A tryptophan on a helix of the target, a bacterial oxidoreductase of the SDR family, marks the site where this nanobody is modelled to sit. All structures and effects described here come from computer prediction, and real binding may differ.

Target sequence: MCTYVHSGPSSEENGCDSGRDYRLTKGLATELAEYGVRVNAVAPGIIETPLTAPITGNPEWNRAYAERTALGRWAHADEMAGPIVFLASDASSYLTATVIHVDAGWTAIDGRYRPPVA

Starting nanobody sequence: QVQLVESGGGSVQAGGSLRLSCAASGSISSFHWLAWFRQAPGKGREGVAVIHDNPLYFDAVKGRFTISQDNAKNTLYLQMNSLKPEDTAMYYCAADEDPDLHLYHVLGLGYDYWGQGTQVTVSS

Predicted starting complex, target first:
Amino acid sequence: MCTYVHSGPSSEENGCDSGRDYRLTKGLATELAEYGVRVNAVAPGIIETPLTAPITGNPEWNRAYAERTALGRWAHADEMAGPIVFLASDASSYLTATVIHVDAGWTAIDGRYRPPVA
Amino acid sequence: QVQLVESGGGSVQAGGSLRLSCAASGSISSFHWLAWFRQAPGKGREGVAVIHDNPLYFDAVKGRFTISQDNAKNTLYLQMNSLKPEDTAMYYCAADEDPDLHLYHVLGLGYDYWGQGTQVTVSS
């Protein structure tokens, strides 16, 4: 699940890759454009929170998730603040109907793809 | 299409043990995610234990419950020791074939296969 930009919380549902979440973002952006409102979403990766504490508290699971990212680590929750502020500000005035992945490269290393042949 | 069927639930006194089984109608070795979740009356579903290569236990059961699988029997197990009245719930097994480390599987979301549940009741 994606976080929509207007002070929405980061979601534990990380389905921003789903067609539904992308369609919702595009639909709202289209409907609200006539009112001068932009609608974008942030798709976070793995974030250290009380909800993910069962994972981060297990050394093997913590490392497996961290190594799945290109940056090799979990995000601190406040690392979502910059992208959200950017999308809410005039610095992003030409952005609407888009999803920004703030996920340390998670989607680029998609575990559903085989490693490239050497 | 794989079916999952839980068994082994029942009533037990506090401090007792039960072993739950989740029999799969097909090969269990094809699942990258295997898990037990539980739901007590009037509460949401919560995690108990999850396997993706290694087991992960939620705090409420750590040290008391053991998740394991027998690929030859296509069965997932939950050994429950030192049972407490707070463990009273409907227990569900779940499985998924996706090899990727999705956070939502730890939360009990996105599993393609679920059992019907087996009741565990722990009296004081």
């Amino acid at each position: 699940m994606c976080t929509y930009v207007h002070s929405g919380p980061s979601s534990e549902e990380n389905g921003c890759d789903s067609g539904r979440d992308y369609r919702l973002t595009k639909g709202l952006a289209t409907e609200l454009a006539e009112y001068g409102v932009r609608v974008n979403a942030v798709a976070p990766g793995i974030i250290e929170t009380p909800l993910t504490a069962p994972i981060t508290g297990n050394p093997e699971w913590n490392r497996a998730y961290a190594e799945r990212t290109a940056l090799g680590r979990w995000a601190h929750a406040d690392e979502m603040a910059g992208p959200i502020v950017f999308l809410a500000s005039d610095a992003s005035s030409y952005l609407t109907a888009t999803v920004i992945h703030v996920d340390a490269g998670w989607t680029a290393i998609d575990g559903r793809y085989r490693p490239p042949v050497a | 299409q794989v079916q999952l069927v839980e068994s082994g639930g029942g009533s037990v006194q506090a401090g007792g043990s039960l072993r739950l089984s989740c029999a799969a109608s097909g090969s269990i070795s094809s699942f990258h995610w295997l898990a037990w979740f539980r739901q007590a009356p009037g509460k949401g579903r919560e995690g108990v234990a999850v396997i993706h290569d290694n087991p992960l236990y939620f705090d409420a059961v750590k040290g008391r419950f053991t998740i394991s699988q027998d690929n030859a029997k296509n069965t997932l197990y939950l050994q429950m020791n030192s049972l407490k009245p707070e463990d009273t719930a409907m227990y569900y097994c779940a499985a998924d074939e996706d090899p990727d480390l999705h956070l939502y599987h730890v939360l009990g979301l996105g599993y393609d296969y679920w059992g019907q549940g087996t009741q565990v009741t722990v009296s004081s």

Residues are numbered sequentially along each chain, without an antibody numbering scheme. At the start, the binder's W33 (CDR1), V50, H52 and L56 (CDR2) and V106 (CDR3) gather around that tryptophan, target W61. Each trial mutates the parent, meaning the best design so far, and is compared with it.

## Trial 1

What does D53N + Y104R do to the starting design?

Prediction: It is expected to help, and becomes the parent. In CDR3, Y104 only grazes target E13 and N14, whereas R104 forms a salt bridge with target E12. A positive charge plausibly suits this acidic loop. CDR2 position 53 has no stable target contact in either form, though its contribution cannot be separated out.

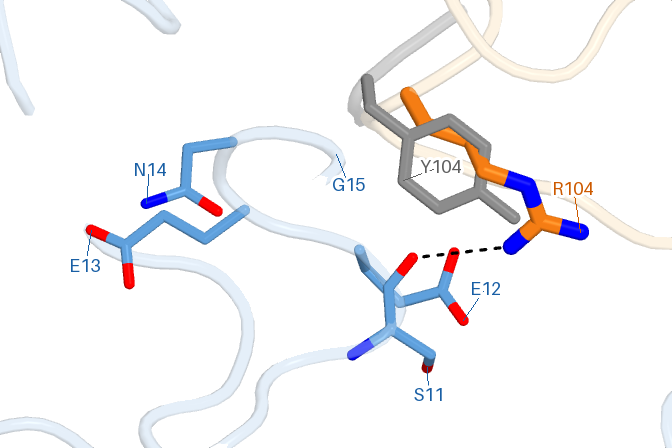
Y104->R beside target E12, E13 and N14, with the old side chain gray, the new one orange and target residues blue. In every panel, a dashed line is a polar contact in that particular model; some don't hold up in repeat predictions, and the text doesn't count them.

## Trial 2

How does H52W + L109G compare with the new parent?

Prediction: The pair is harmless but no better, so the parent stays. W52 rests against target W61 as the histidine does, and CDR3 position 109 makes no lasting target contact either way. Elsewhere, the binder's H102 gains a hydrogen bond to the target E12 backbone and V106 meets target W61, while L56 loses target I55.

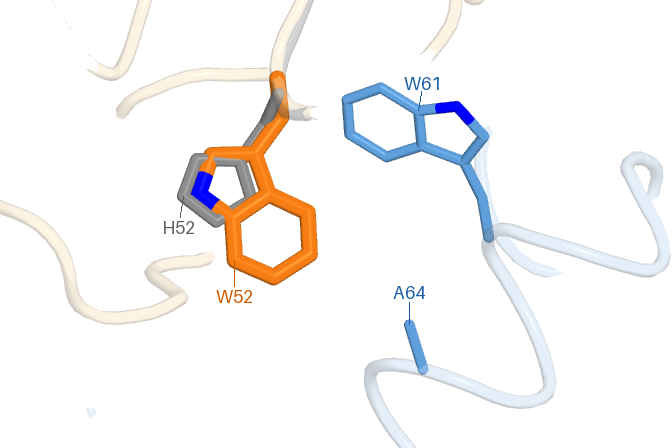
H52->W with target W61 and A64.

## Trial 3

What follows from N54G + P55Q in CDR2?

Prediction: Affinity is expected to stay about the same, and neither mutation is kept. N54 hydrogen-bonds to target E60 and, through a backbone bond, to target W61; glycine merely brushes target W61 and P116. Q55 keeps the proline's backbone hydrogen bond to target W61. The asparagine's polar contacts therefore seem dispensable.

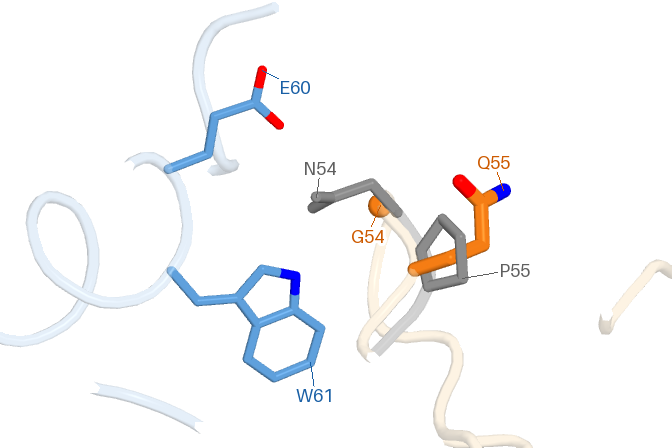
N54->G + P55->Q with target E60 and W61.

## Trial 4

What happens with L56P + L103K?

Prediction: The variant is predicted to bind far worse and cannot be placed reliably on the target. In the parent, L56 nestles among target P54, I55, N58 and W61. L103, in CDR3, lies against target I46, T52, Y65 and W74, with a backbone hydrogen bond to target E12. Proline may distort CDR2, and lysine would bring charge into largely nonpolar surroundings.

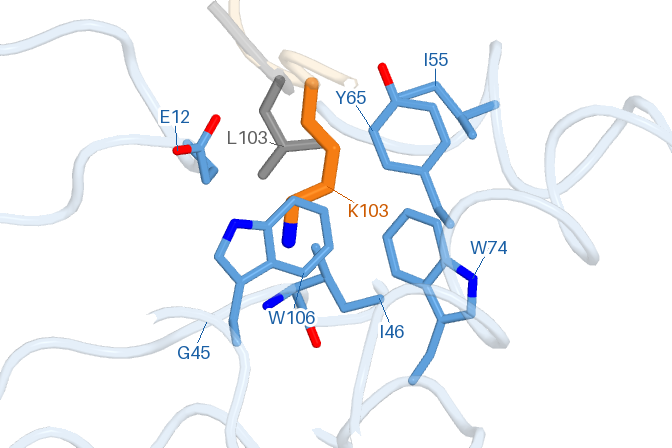
L103->K, laid onto the parent's pose, with target I46, Y65 and W74.

## Trial 5

And L56E + L103A, at the same positions?

Prediction: This too comes out far behind in the prediction, with no dependable binding pose. Glutamate would put a charge beside target I55 and W61, while alanine is probably too short to fill the leucine's space by target Y65 and W74. Either could account for the loss.

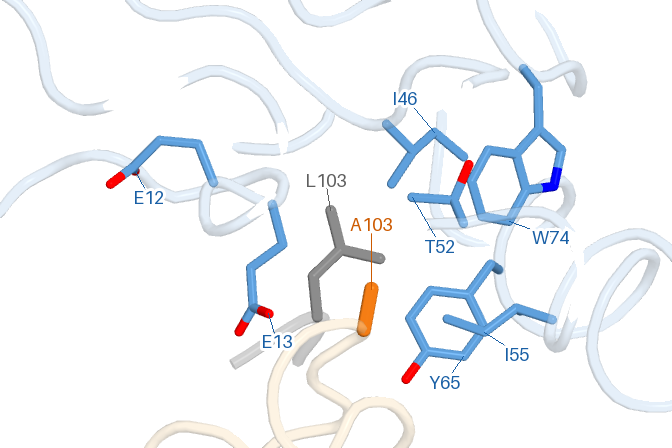
L103->A with target I46, T52, Y65 and W74.

## Trial 6

How does L101F + L103S fare in CDR3?

Prediction: It is expected to reduce affinity sharply. F101 keeps the leucine's contacts with target A64, Y65 and W106 and adds target R68. S103, however, loses target I46 and W74 and only skims target E12, T52, I55 and Y65. The small, polar serine is the likelier cause, although it is not tested alone.

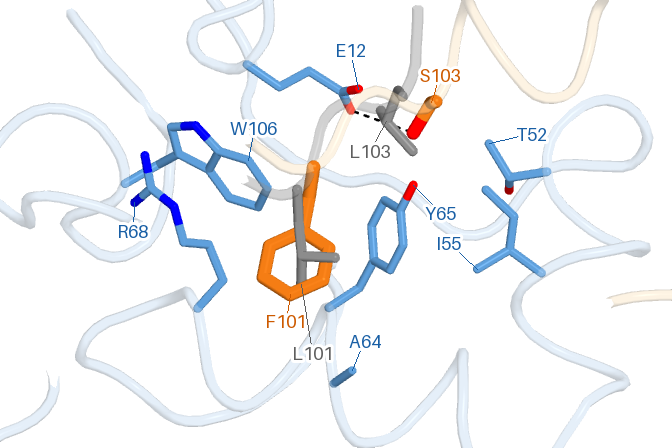
L101->F + L103->S with target T52, A64, Y65, R68 and W106.

## Trial 7

What is the effect of L56Q + R104Y?

Prediction: The pair is predicted to be very harmful, leaving the binder's position uncertain. Glutamine offers a polar amide where L56 gives target I55 and W61 a hydrocarbon surface. Restoring tyrosine at 104 also removes the charge that pairs with target E12.

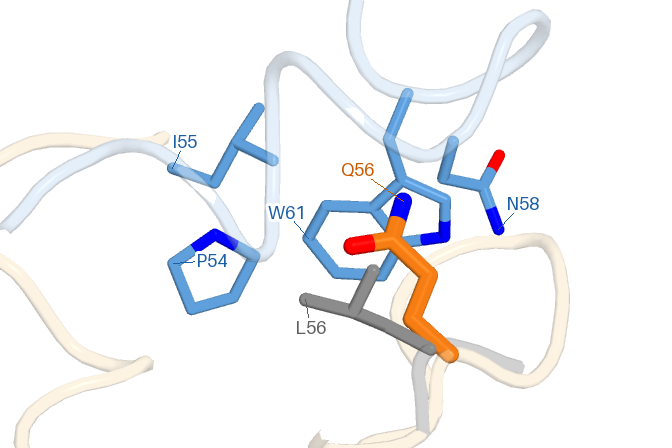
L56->Q, laid onto the parent's pose, with target P54, I55, N58 and W61.

## Trial 8

What about two rings in CDR2, N54H + L56Y?

Prediction: Binding is predicted to be much worse, and no convincing pose emerges. Histidine replaces the hydrogen-bonding partner of target E60, and tyrosine may be too bulky for the leucine's niche beside target I55 and W61. Since position 54 tolerates glycine in trial 3, suspicion falls more on 56.

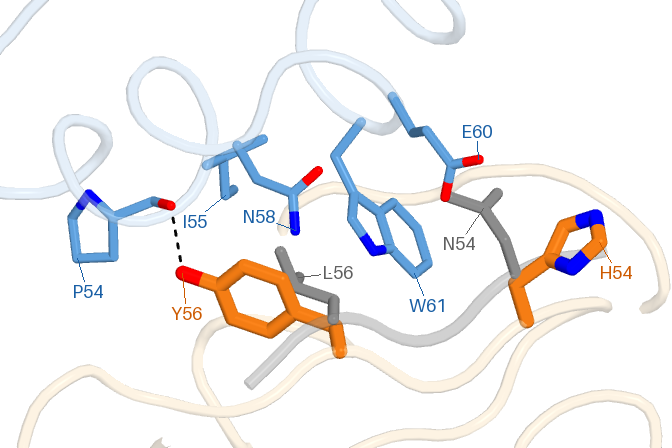
N54->H + L56->Y with target I55, N58, E60 and W61.

## Trial 9

Where does P55A + L56V land?

Prediction: It comes out behind in the prediction. V56 still touches target N58 and W61 but no longer reaches target P54 or I55. A55 loses the backbone hydrogen bond to target W61, and a new contact between binder V106 and target W61 does not compensate. Valine seems to offer suitable chemistry with too little reach.

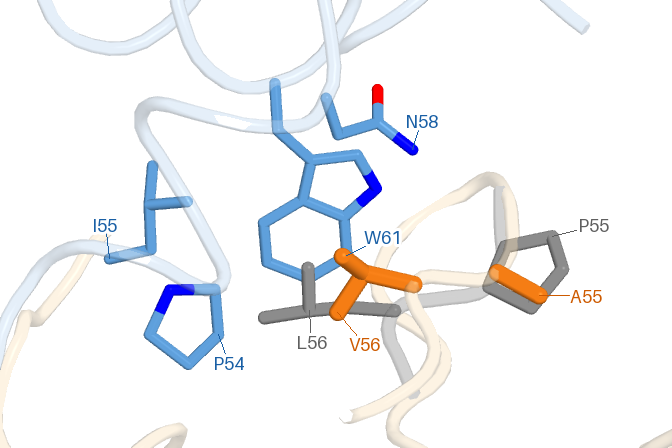
P55->A + L56->V with target P54, I55, N58 and W61.

## Trial 10

What comes of L56Y + F58L?

Prediction: It is expected to hurt badly, and the model finds no trustworthy placement. In the parent, these CDR2 residues both lean on target P54. Moving the aromatic ring from 58 to 56 may crowd one spot while leaving the target's proline less well covered.

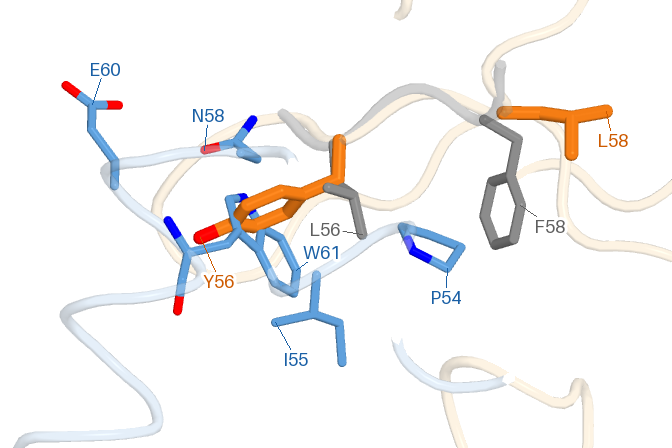
L56->Y + F58->L, laid onto the parent's pose, with target P54, I55 and W61.

## Trial 11

How does the binder respond to W33V + L101N?

Prediction: A large drop in affinity is expected, with no well-defined pose. Valine removes the broad ring that W33 sets against target W61. Asparagine makes polar the side chain that lies on target A64, Y65 and W106. Both changes probably cost hydrophobic contact, in unknown shares.

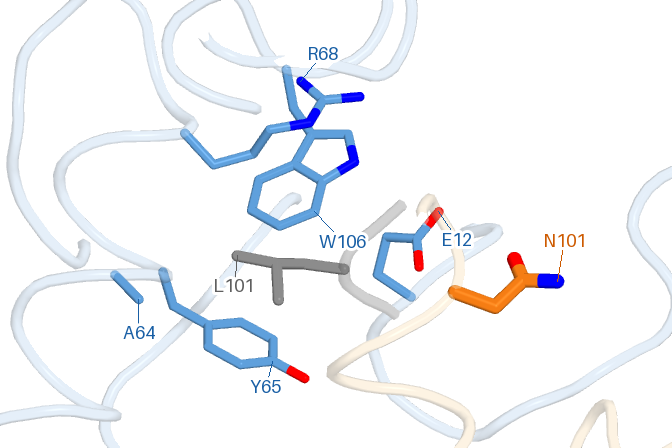
L101->N, laid onto the parent's pose, with target A64, Y65 and W106.

## Trial 12

What does D100E + R104Y change in CDR3?

Prediction: The variant is predicted to bind worse. D100 forms a salt bridge with target R68, but the longer E100 ends up near target D110, where like charges may repel. Y104 lies against target E13 and gives up the salt bridge to target E12. Binder V106 picks up target W61, without offsetting the loss.

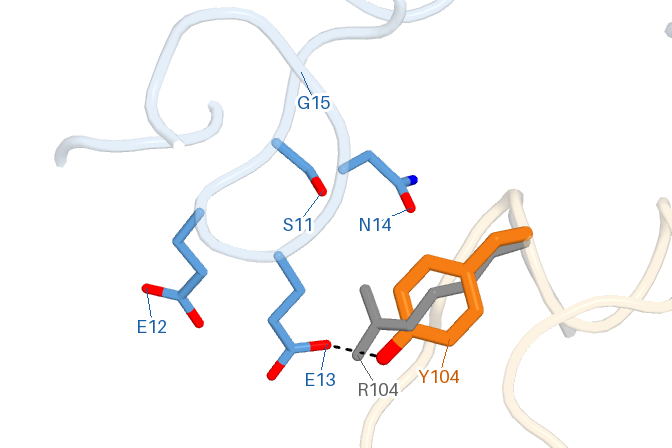
R104->Y with target E12, E13 and N14.

## Trial 13

How does L56Q + H102T turn out?

Prediction: It falls far behind in the prediction, and its pose is unresolved. The parent's H102, in CDR3, touches target E12 and makes a backbone hydrogen bond to target Y65. Threonine may disturb these contacts, but L56->Q, shared with trial 7, again puts a polar group beside target I55 and W61 and could be enough.

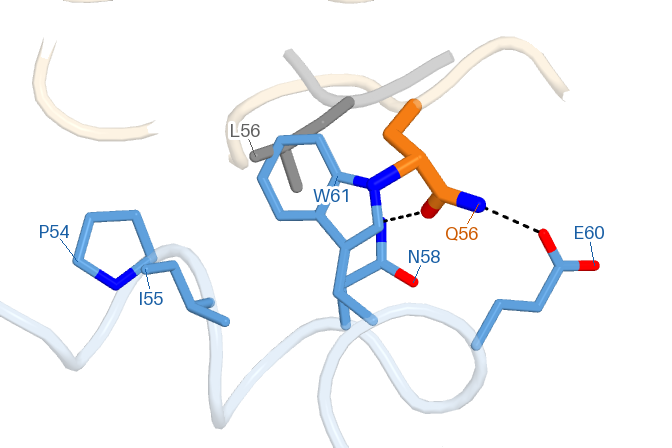
L56->Q with target P54, I55, N58 and W61.

## Trial 14

What is the result of H52F + R104K?

Prediction: The pair is expected to be neutral, and the parent is unchanged. F52 meets target W61 as histidine does. K104 contacts target N14 in place of the salt bridge to target E12. Binder D100 also loses its bridge to target R68, while H102 gains a hydrogen bond to the target E12 backbone. Neither salt bridge appears indispensable, so keeping a positive charge near the acidic loop may suffice at 104.

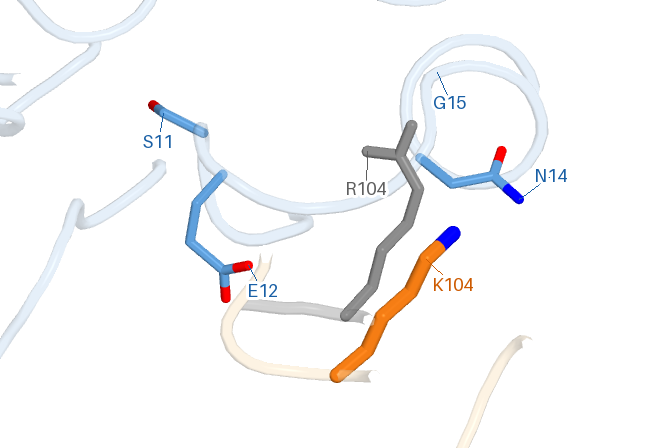
R104->K with target E12 and N14.

## Trial 15

What does F31L + N54I bring?

Prediction: It is expected to enhance affinity, and both mutations pass into the new parent. I54 trades the asparagine's hydrogen bonds for close contact with target E60, W61, P116 and V117, reaching the target's C-terminal tail. Binder H52 now touches target P116, N53 hydrogen-bonds to that proline's backbone, and P99 meets target Y113. CDR1 position 31 has no consistent target contact before or after, so isoleucine against the nonpolar tail is the more plausible explanation.

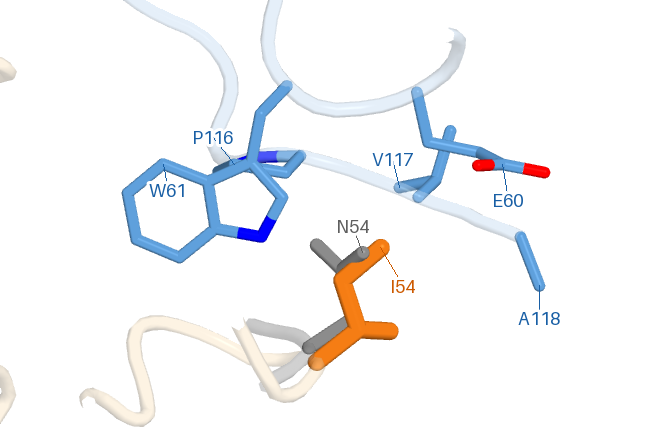
N54->I with target E60, W61, P116 and V117.

## Trial 16

On this parent, what does H52W + E97D do?

Prediction: The variant comes out ahead in the prediction, and both mutations are kept. H52 touches target W61, P115 and P116, whereas W52 lies against just the prolines, favorable partners for an aromatic ring. CDR3 position 97 has no steady target contact in either form.

Binder H32 gains target Y113 as D100 loses it, and P99 adds contact with target R112 and a backbone-to-backbone hydrogen bond with target Y113. H52->W brings no gain in trial 2, so it may pay only once the tail is engaged, or E97->D may help indirectly.

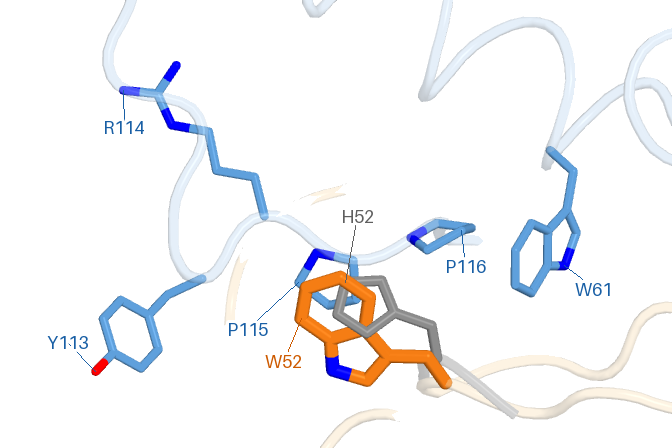
H52->W with target W61, Y113, P115 and P116.

## The resulting design

The best design overall is that of trial 16, carrying F31L + H52W + D53N + N54I + E97D + Y104R. It is predicted to bind far better than the start, with a confidently modelled interface.

Final nanobody sequence: QVQLVESGGGSVQAGGSLRLSCAASGSISSLHWLAWFRQAPGKGREGVAVIWNIPLYFDAVKGRFTISQDNAKNTLYLQMNSLKPEDTAMYYCAADDDPDLHLRHVLGLGYDYWGQGTQVTVSS

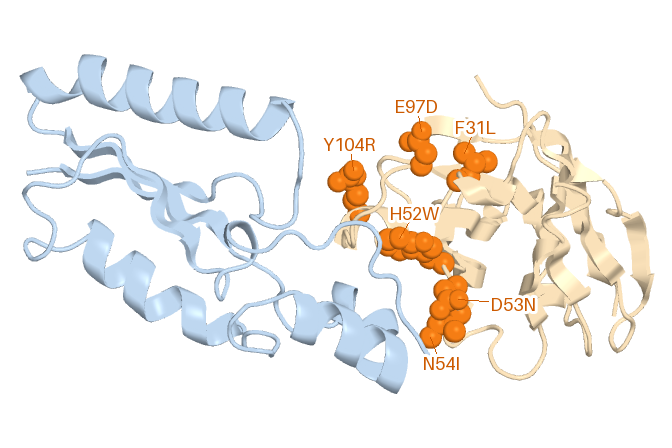
The whole final complex, with the target pale blue, the binder pale orange and side chains that differ from the start as orange spheres.

## What does this target want from a binder?

The predictions favor a hydrophobic core, with binder L56 beside target I55 and W61, and L103 against target I46, Y65 and W74. Every variant replacing either leucine falls behind, though always with a second mutation present. Binder W33, F58 and L101 supply further nonpolar contact around this core.

They also favor engaging the target's tail, with a branched hydrophobic residue at binder position 54 and, alongside it, tryptophan at 52 against target P115 and P116. Binder N53 and P99 add hydrogen bonds to the tail's backbone.

Among charged residues, the predictions prefer aspartate at binder position 100, near target R68, and arginine or lysine at 104, by the acidic loop, where the final R104 pairs with target E13. They argue against polar, charged or smaller replacements at 56 and 103, proline or tyrosine at 56, and a longer acid reaching toward target D110.